Tuning a minibinder against a Porphyromonas HAD-superfamily hydrolase

The starting design is a 64-residue minibinder that lays two helices against a helical face of its target and runs a tail along the target's strands. That target is a Porphyromonas HAD-superfamily subfamily IB hydrolase (TIGR01490), possibly just one domain of it. All structures and effects here come from comparing computer predictions, and none is measured.

Target: MQSCGSFVWHLPYYLYQYAAYRLSGGVADRYKERIIGTVVRGWSYEEGLQRGAAFADQIDQMLRPEAIRRLEQHQRDGHRTILLTASTDLAVSSWARRRGFDLVLATELELAEGLYTGRFATPNCKGAEKVRRLDLALPEWRTVTTYGYGDSASDRNFLALCTKHYYGTFE

Starting binder: DEIESIRRSIPQNLRYARELLRRHERGEPGMTPETVEVQFLLFMELHFDSGRGRPDDPEPVALF

In silico complex, binder last:
């Protein structure tokens, strides 16, 4: 059985990058990109799909039941469902497909010649970038009925433009 | 604030790392050292931009 010594040795570095990102107020994207890039650089797209699919079970175990019930209610009502997230497409796309989201707007990882470069292809999908991504993908979203859900200060940009918005709750 | 968010999330990241290491130590199929590291970093990624409350949740969904 191979040892996890390398992972344990690098853990303080990962936590440092995480803390630095958070202390910047989530604007120093290089820390986030660096950690993620360390993992994914050189992976094929297909390997990324496999790893994301394996991670999807963990995402399911972390979800609040009320969030799932609300998503399923919207789906039963025939509403278009969009996952709008700062998480990377690699990390969440397989889970989002499993849950039946109609559209995933996530931080996109760069691919070159079928391999991940370790860099972001889009700005971090948070704050004003969430609004920009919605504008591009669904030009008329501001004029139709929307139910927005968010839990961070950076979500206020898109939530303020929704017909109904829910901050920190799914009711 | 950001300091309070970090105070809560660092222990969470450490608890998750510990759980992954335990699964590896138990010999769980497919829980290789590489998988432990990948799963941890994907978990940490989910929480880079999370707000308050349960850091387990993906970023909010906009529904139409």
């Amino acid at each position: 059985m191979q040892s996890c010594g390398s992972f344990v040795w690098h853990l303080p570095y990962y936590l440092y990058q995480y803390a630095a990102y958070r202390l910047s107020g989530g604007v120093a994207d290089r820390y986030k990109e660096r950690i993620i890039g360390t993992v994914v650089r050189g992976w094929s797209y297909e390997e990324g799909l496999q790893r994301g699919a394996a991670f999807a079970d963990q995402i399911d175990q972390m979800l609040r039941p009320e969030a799932i019930r609300r998503l399923e209610q919207h789906q039963r009502d025939g509403h278009r469902t969009i996952l709008l997230t700062a998480s990377t497409d690699l990390a969440v796309s397989s889970w989002a497909r499993r849950r039946g989201f109609d559209l995933v707007l996530a931080t996109e990882l760069e691919l070159a010649e079928g391999l991940y470069t370790g860099r972001f292809a889009t700005p971090n999908c948070k704050g004003a970038e969430k609004v920009r991504r919605l504008d591009l993908a669904l030009p008329e979203w501001r004029t139709v009925t929307t139910y927005g859900y968010g839990d961070s200060a950076s979500d206020r940009n898109f939530l303020a433009l929704c017909t109904k918005h829910y901050y920190g709750t799914f009711e | 604030d950001e300091i309070e968010s970090i105070r809560r999330s660092i222990p969470q990241n450490l608890r998750y790392a510990r759980e992954l290491l335990r699964r590896h130590e138990r010999g769980e199929p497919g829980m290789t050292p590489e998988t432990v590291e990948v799963q941890f970093l994907l978990f940490m990624e989910l929480h880079f931009d999370s707000g308050r409350g349960r850091p387990d949740d993906p970023e909010p969904v906009a529904l139409f």

The first mutant combines p.Ala17Trp, p.Ser50Asp and p.Leu63Glu, and its predicted binding verdict is much worsened. In the starting binder, Ala17 in helix 1 touches target Phe7, the backbone of loop residue Ser50 hydrogen-bonds to target Arg22, and Leu63 in the tail rests on target His74 and Thr81. The mutant has no reliable placement, so crowding by tryptophan and burial of a charge are only guesses.

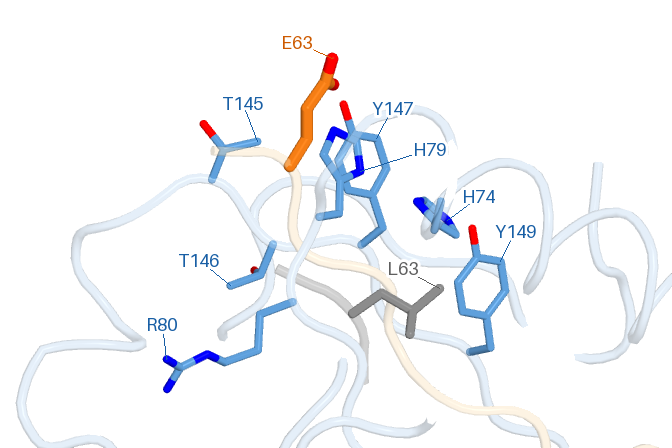
The p.Leu63Glu swap, overlaid on the earlier pose near target His74, Arg80 and Tyr147, with the old side chain gray, the new one orange and target residues blue. Dashes in these pictures mark polar contacts in a single prediction; a bond that most other predictions lack is treated as absent in the text.

With p.Glu2Leu, p.Pro33Lys and p.Leu46Ser, predicted binding comes out far weaker than for the starting design. Binder Glu2 originally forms a salt bridge with target Arg22, while in helix 2, Pro33 meets target Gln2, Ser3 and Cys4, and Leu46 meets Phe55. Each swap changes the chemistry sharply, and with no trustworthy pose none can be singled out.

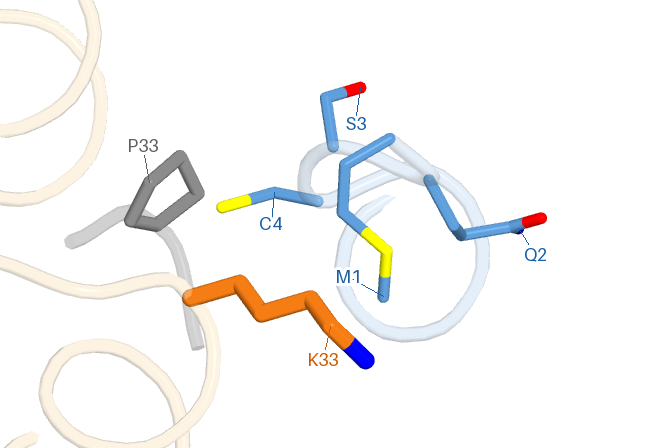
The p.Pro33Lys swap beside target Gln2, Ser3 and Cys4.

The p.Phe40Leu mutant should, by prediction, bind far less avidly than the starting design. Binder Phe40 projects from helix 2 against target Phe7, Leu11 and Tyr14, and this swap alone leaves the docking uncertain. Leucine is still hydrophobic, so the site probably needs the ring's size and flat shape.

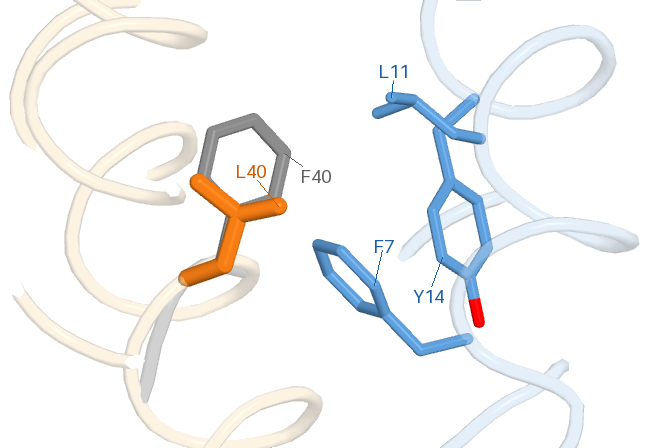
The p.Phe40Leu swap with target Phe7, Leu11 and Tyr14.

It seems that p.His24Phe, p.Val36Thr and p.Met44Phe together are strongly unfavorable to modelled binding. Before the swaps, binder His24 hydrogen-bonds to the backbone of target Gln2, Val36 contacts target Cys4 and Phe7, and Met44 nestles against target Tyr14, Leu15 and Tyr18. No dependable pose emerges to show whether lost hydrogen bonding, added polarity or added bulk matters most.

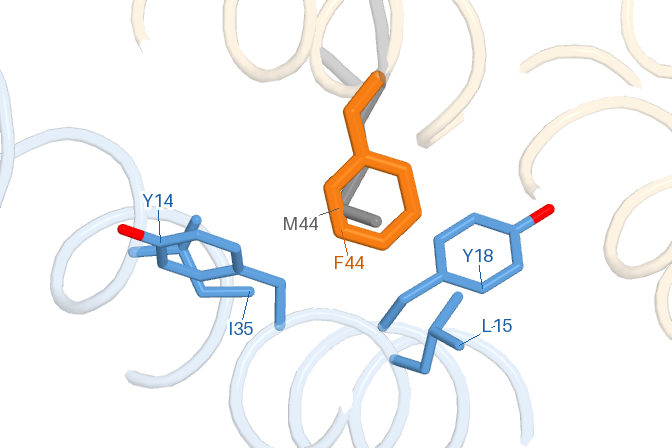
The p.Met44Phe swap among target Tyr14, Leu15, Tyr18 and Ile35.

So here's the deal with p.Glu34Ser, p.Val38Ala and p.Phe64Met: the mutant is predicted to bind better. In helix 2, Ser34 replaces a salt bridge to target Arg51 with a hydrogen bond and removes a negative charge near target Glu47, which may relieve repulsion. Binder Ala38 keeps valine's contacts with target Trp43 and Arg51. Terminal Met64 only grazes the target, whereas phenylalanine lies against its Ile82, Leu138 and Trp141. The credit cannot be divided, and all three swaps carry forward into the best design so far.

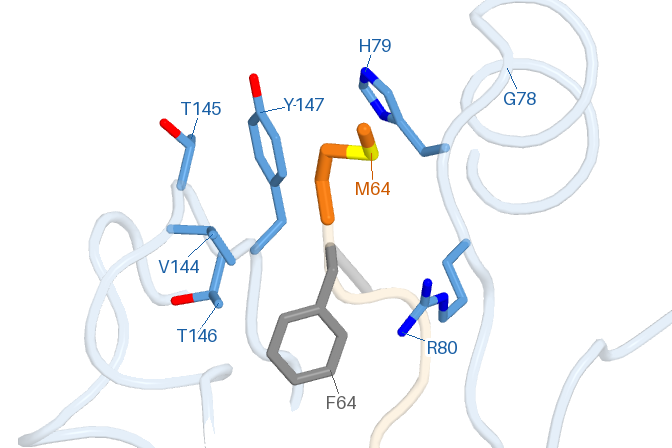
The p.Phe64Met swap near target His79, Arg80, Val144 and Thr146.

For p.Phe40His with p.Phe48Leu, the computed verdict is much worsened binding, with no convincing pose. Binder Phe48, at the end of helix 2, normally sits among target Tyr18, Tyr21, Lys32, Ile35 and Ile36. Histidine at binder position 40 keeps a ring, but a smaller, more polar one. The earlier leucine result suggests that losing Phe40 could explain the drop by itself.

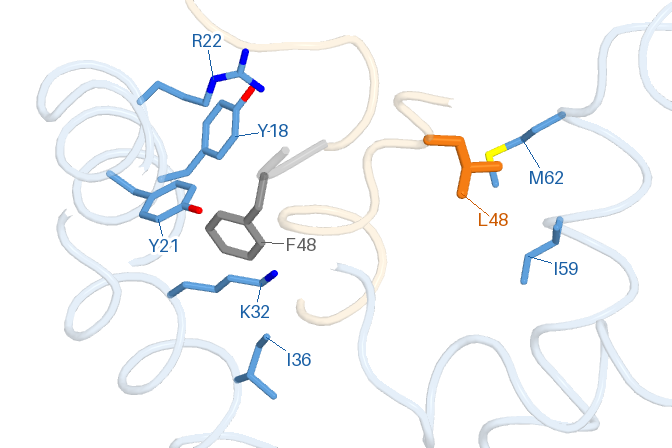
The p.Phe48Leu swap, overlaid on the earlier pose near target Tyr18, Tyr21, Lys32 and Ile36.

With p.Ile10Trp and p.Phe43Leu, modelled binding comes out weaker than for the best design so far. Trp10 in helix 1 retains target Leu15 and Tyr18 and adds Ala19, while Leu43 in helix 2 retains target Phe55, Gln58 and Met62. Elsewhere, binder Tyr16, Gln39 and Leu42 lose contacts, hinting at a poorer overall fit.

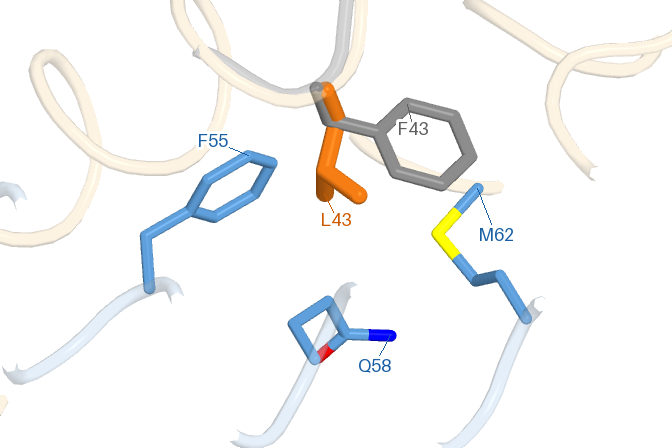
The p.Phe43Leu swap with target Phe55, Gln58 and Met62.

The p.Pro55Ser mutant is expected to bind less avidly than the best design so far. In the binder's tail, proline only brushes target Met62 and serine only brushes target Asp151, which explains little. Proline may help by stiffening the loop.

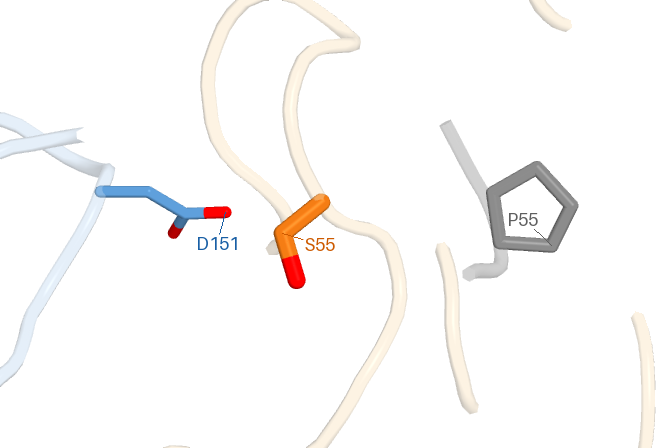
The p.Pro55Ser swap near target Asp151, with the old binder overlaid on the new pose.

It seems that p.Glu45Asp, placed in the best design so far, is favorable to predicted binding. The shorter acid in helix 2 keeps the hydrogen bonds to the side chain and backbone of target Thr88, and trades contact with target Ile36 for Ala91. Binder Leu41, Leu42 and Leu46 pick up contacts, though some others are lost. A shorter reach may seat the helix more snugly, and Asp45 carries forward.

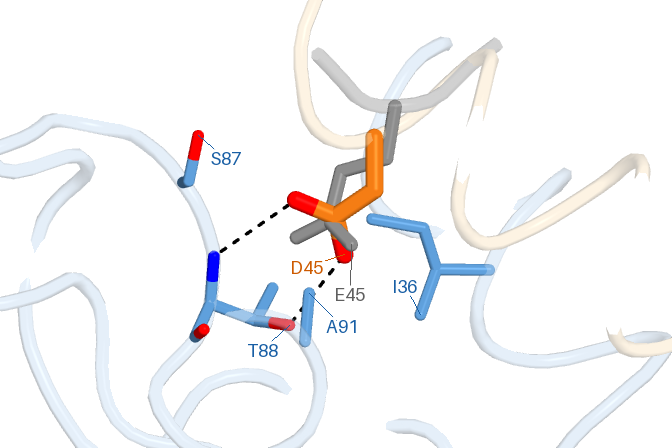
The p.Glu45Asp swap with target Ile36, Thr88 and Ala91.

Here's the deal with p.Ala17Met: the mutant is predicted to bind worse. Methionine touches target Phe7 and Leu11 just as alanine does, but binder Phe40 loses target Tyr14. Extra bulk may disturb that neighboring cluster, a reading that also fits the earlier tryptophan mutant.

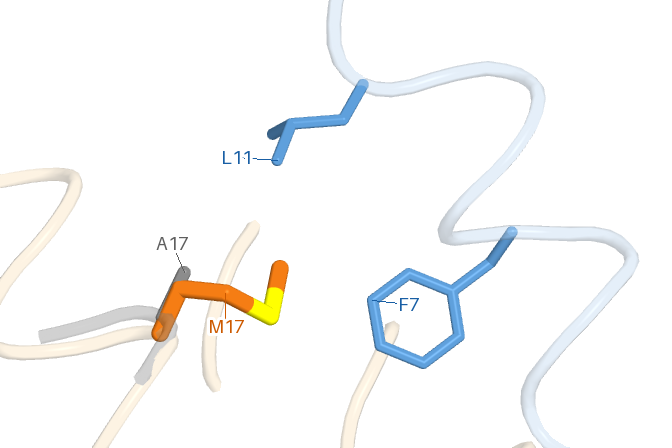
The p.Ala17Met swap beside target Phe7 and Leu11.

For p.Thr35Tyr with p.Leu41Arg, both in helix 2, the predicted verdict is worsened binding. Tyr35 gives up a hydrogen bond to target Arg51 and leans on target Ala54 instead. Arg41 hydrogen-bonds to the backbone of target Ile35, but brings a charge where leucine meets greasy Ile35, Ile36 and Val39. Either change could be costly.

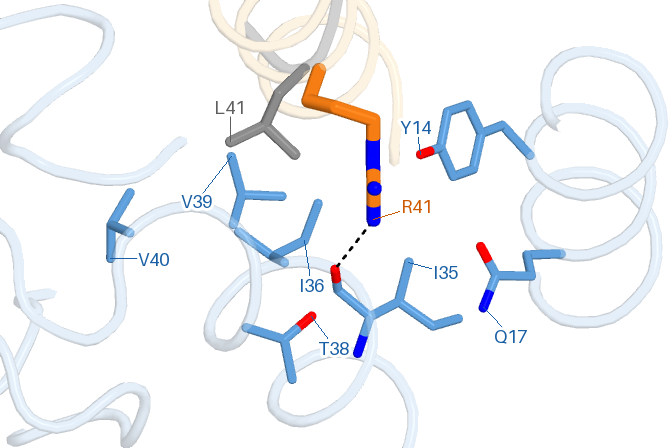
The p.Leu41Arg swap among target Tyr14, Ile35, Ile36 and Val39.

With p.Leu46Val, computed binding comes out about equal to the best design so far. Valine keeps target Phe55 and exchanges target Ile59 for Met62, so a smaller hydrophobic residue apparently suffices. The binder retains Leu46.

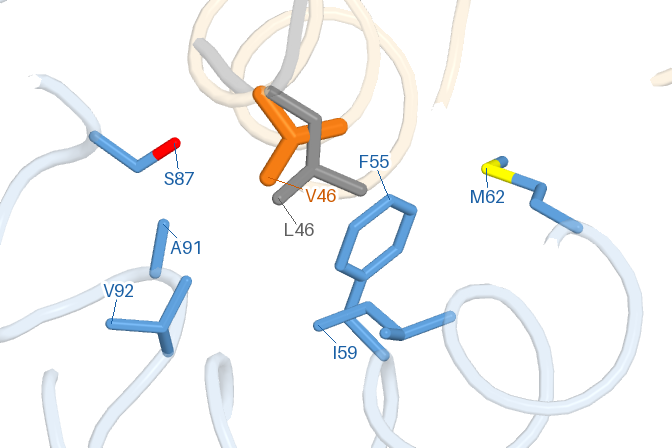
The p.Leu46Val swap with target Phe55, Ile59 and Met62.

The p.Asp57Glu mutant should, by prediction, bind about as well as the best design so far. The longer tail residue leaves target Leu63 and forms a salt bridge with target Arg64, but also approaches negatively charged target Asp151. Attraction and repulsion may cancel, and the swap is not kept.

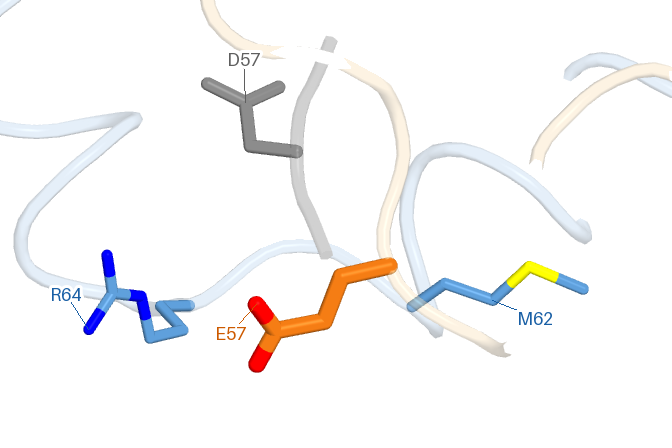
The p.Asp57Glu swap near target Met62 and Arg64, with the old binder overlaid on the new pose.

It seems that p.Glu2Tyr, p.Glu37Phe and p.Phe40Gly together are strongly unfavorable to modelled binding. Binder Tyr2 gains backbone hydrogen bonds along target Arg22 to Gly25. However, binder Phe37 cannot make glutamate's hydrogen bond to target Tyr14, and Gly40 has no lasting contact. Losing the Phe40 ring is again the likeliest cause.

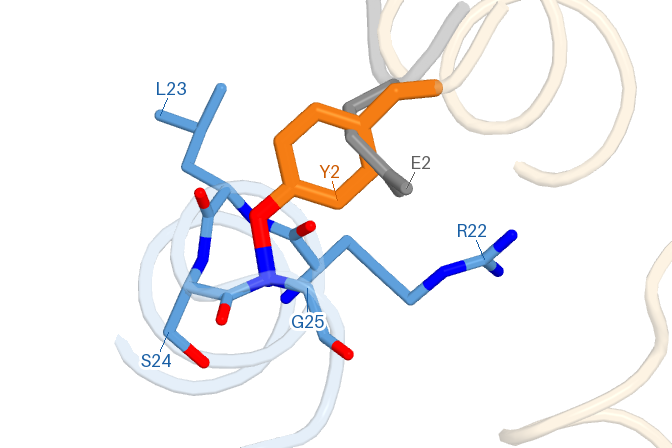
The p.Glu2Tyr swap beside target Arg22, Leu23, Ser24 and Gly25.

The deal with p.Glu59Arg plus p.Leu63Phe is that predicted binding stays about the same. Binder Glu59 pairs with target Lys130 but lies near acidic Asp151 and Asp155, whereas Arg59 forms a salt bridge with Asp151. Binder Phe63 adds target Trp141 but lacks leucine's backbone hydrogen bond to target Arg80. These trades in the tail may offset each other, and neither is kept.

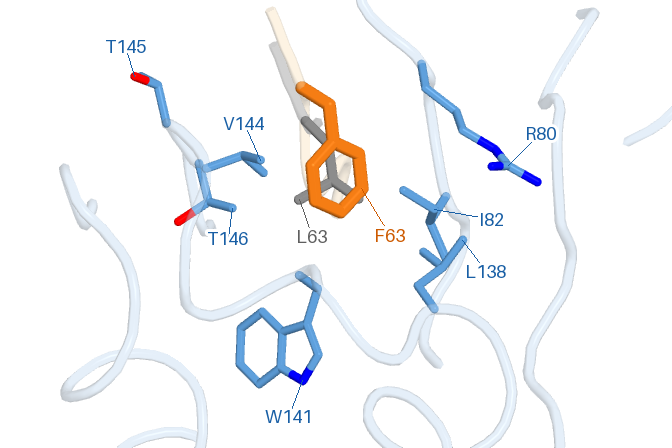
The p.Leu63Phe swap near target Arg80, Ile82, Trp141 and Thr146.

For p.Asn13Met with p.Glu59Trp, the computed verdict is improved binding. Met13 in helix 1 extends asparagine's contact with target Leu15 to Tyr18. Binder Trp59 gives up the Lys130 salt bridge and a backbone bond to target Leu84, but sheds the acid clash and spreads over target Tyr149, Gly150, Asp151 and Phe170. Added nonpolar contact plausibly helps, though neither swap is tested alone. Both carry forward.

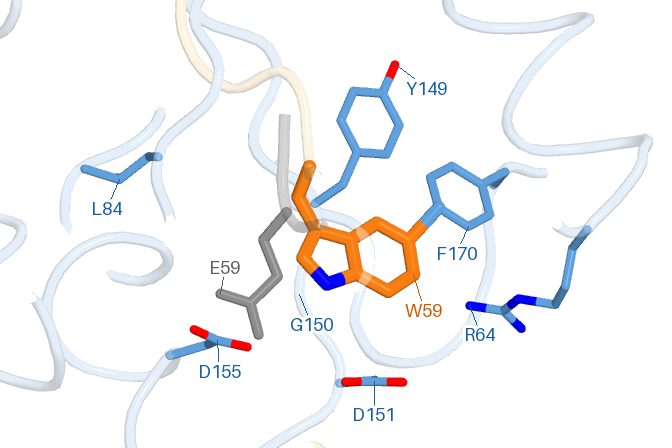
The p.Glu59Trp swap with target Tyr149, Gly150, Asp151 and Phe170.

With p.Met13Asn and p.Phe40Gln, predicted binding comes out far weaker than for the best design so far. The restored Asn13 barely reaches target Tyr18, Gln40 keeps only target Phe7, and the binder shifts. Since earlier designs tolerate Asn13, losing Phe40 probably does most of the damage.

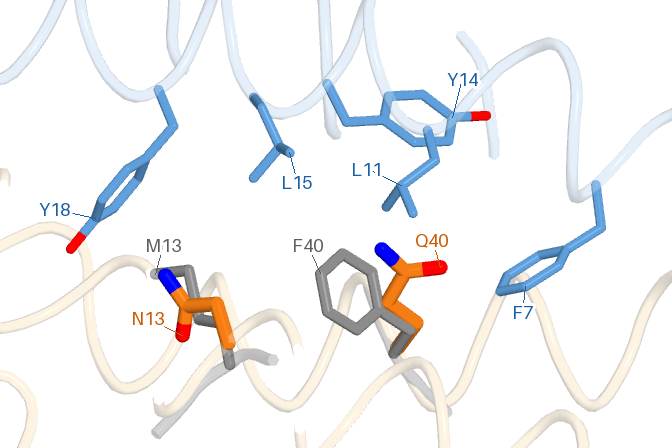
The p.Phe40Gln and p.Met13Asn swaps with target Phe7, Leu11, Tyr14, Leu15 and Tyr18.

The best design overall carries p.Asn13Met, p.Glu34Ser, p.Val38Ala, p.Glu45Asp, p.Glu59Trp and p.Phe64Met. It is predicted to bind far better than the start, with a confidently modelled interface.

Final binder: DEIESIRRSIPQMLRYARELLRRHERGEPGMTPSTVEAQFLLFMDLHFDSGRGRPDDPWPVALM

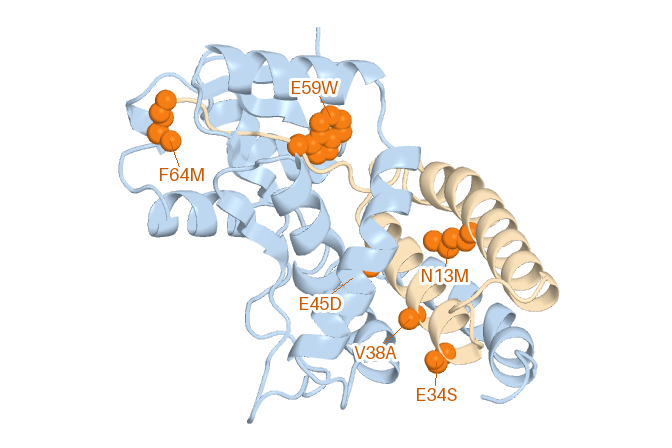
The final complex, with the target pale blue, the binder pale orange and side chains that differ from the start as orange spheres.

For this target, the predictions favor phenylalanine at binder position 40, against target Phe7, Leu11 and Tyr14, with a small alanine nearby at 17. They favor a short acid at 45 for target Thr88, and accept leucine or valine at 46. Hydrophobic Leu41, Leu42, Phe43, Met44 and Phe48 line the binder's interface, and its Asp49 pairs with target Lys32 and Lys126, though none of these is tested alone. Small residues at binder 34 and 38 near target Arg51 are favored as part of a group, as are methionine at 13 and tryptophan at 59. The predictions argue against replacing Phe40, enlarging Ala17 or exchanging Pro55 for serine, and more tentatively against a charge at 41 or an acid beside target Asp151.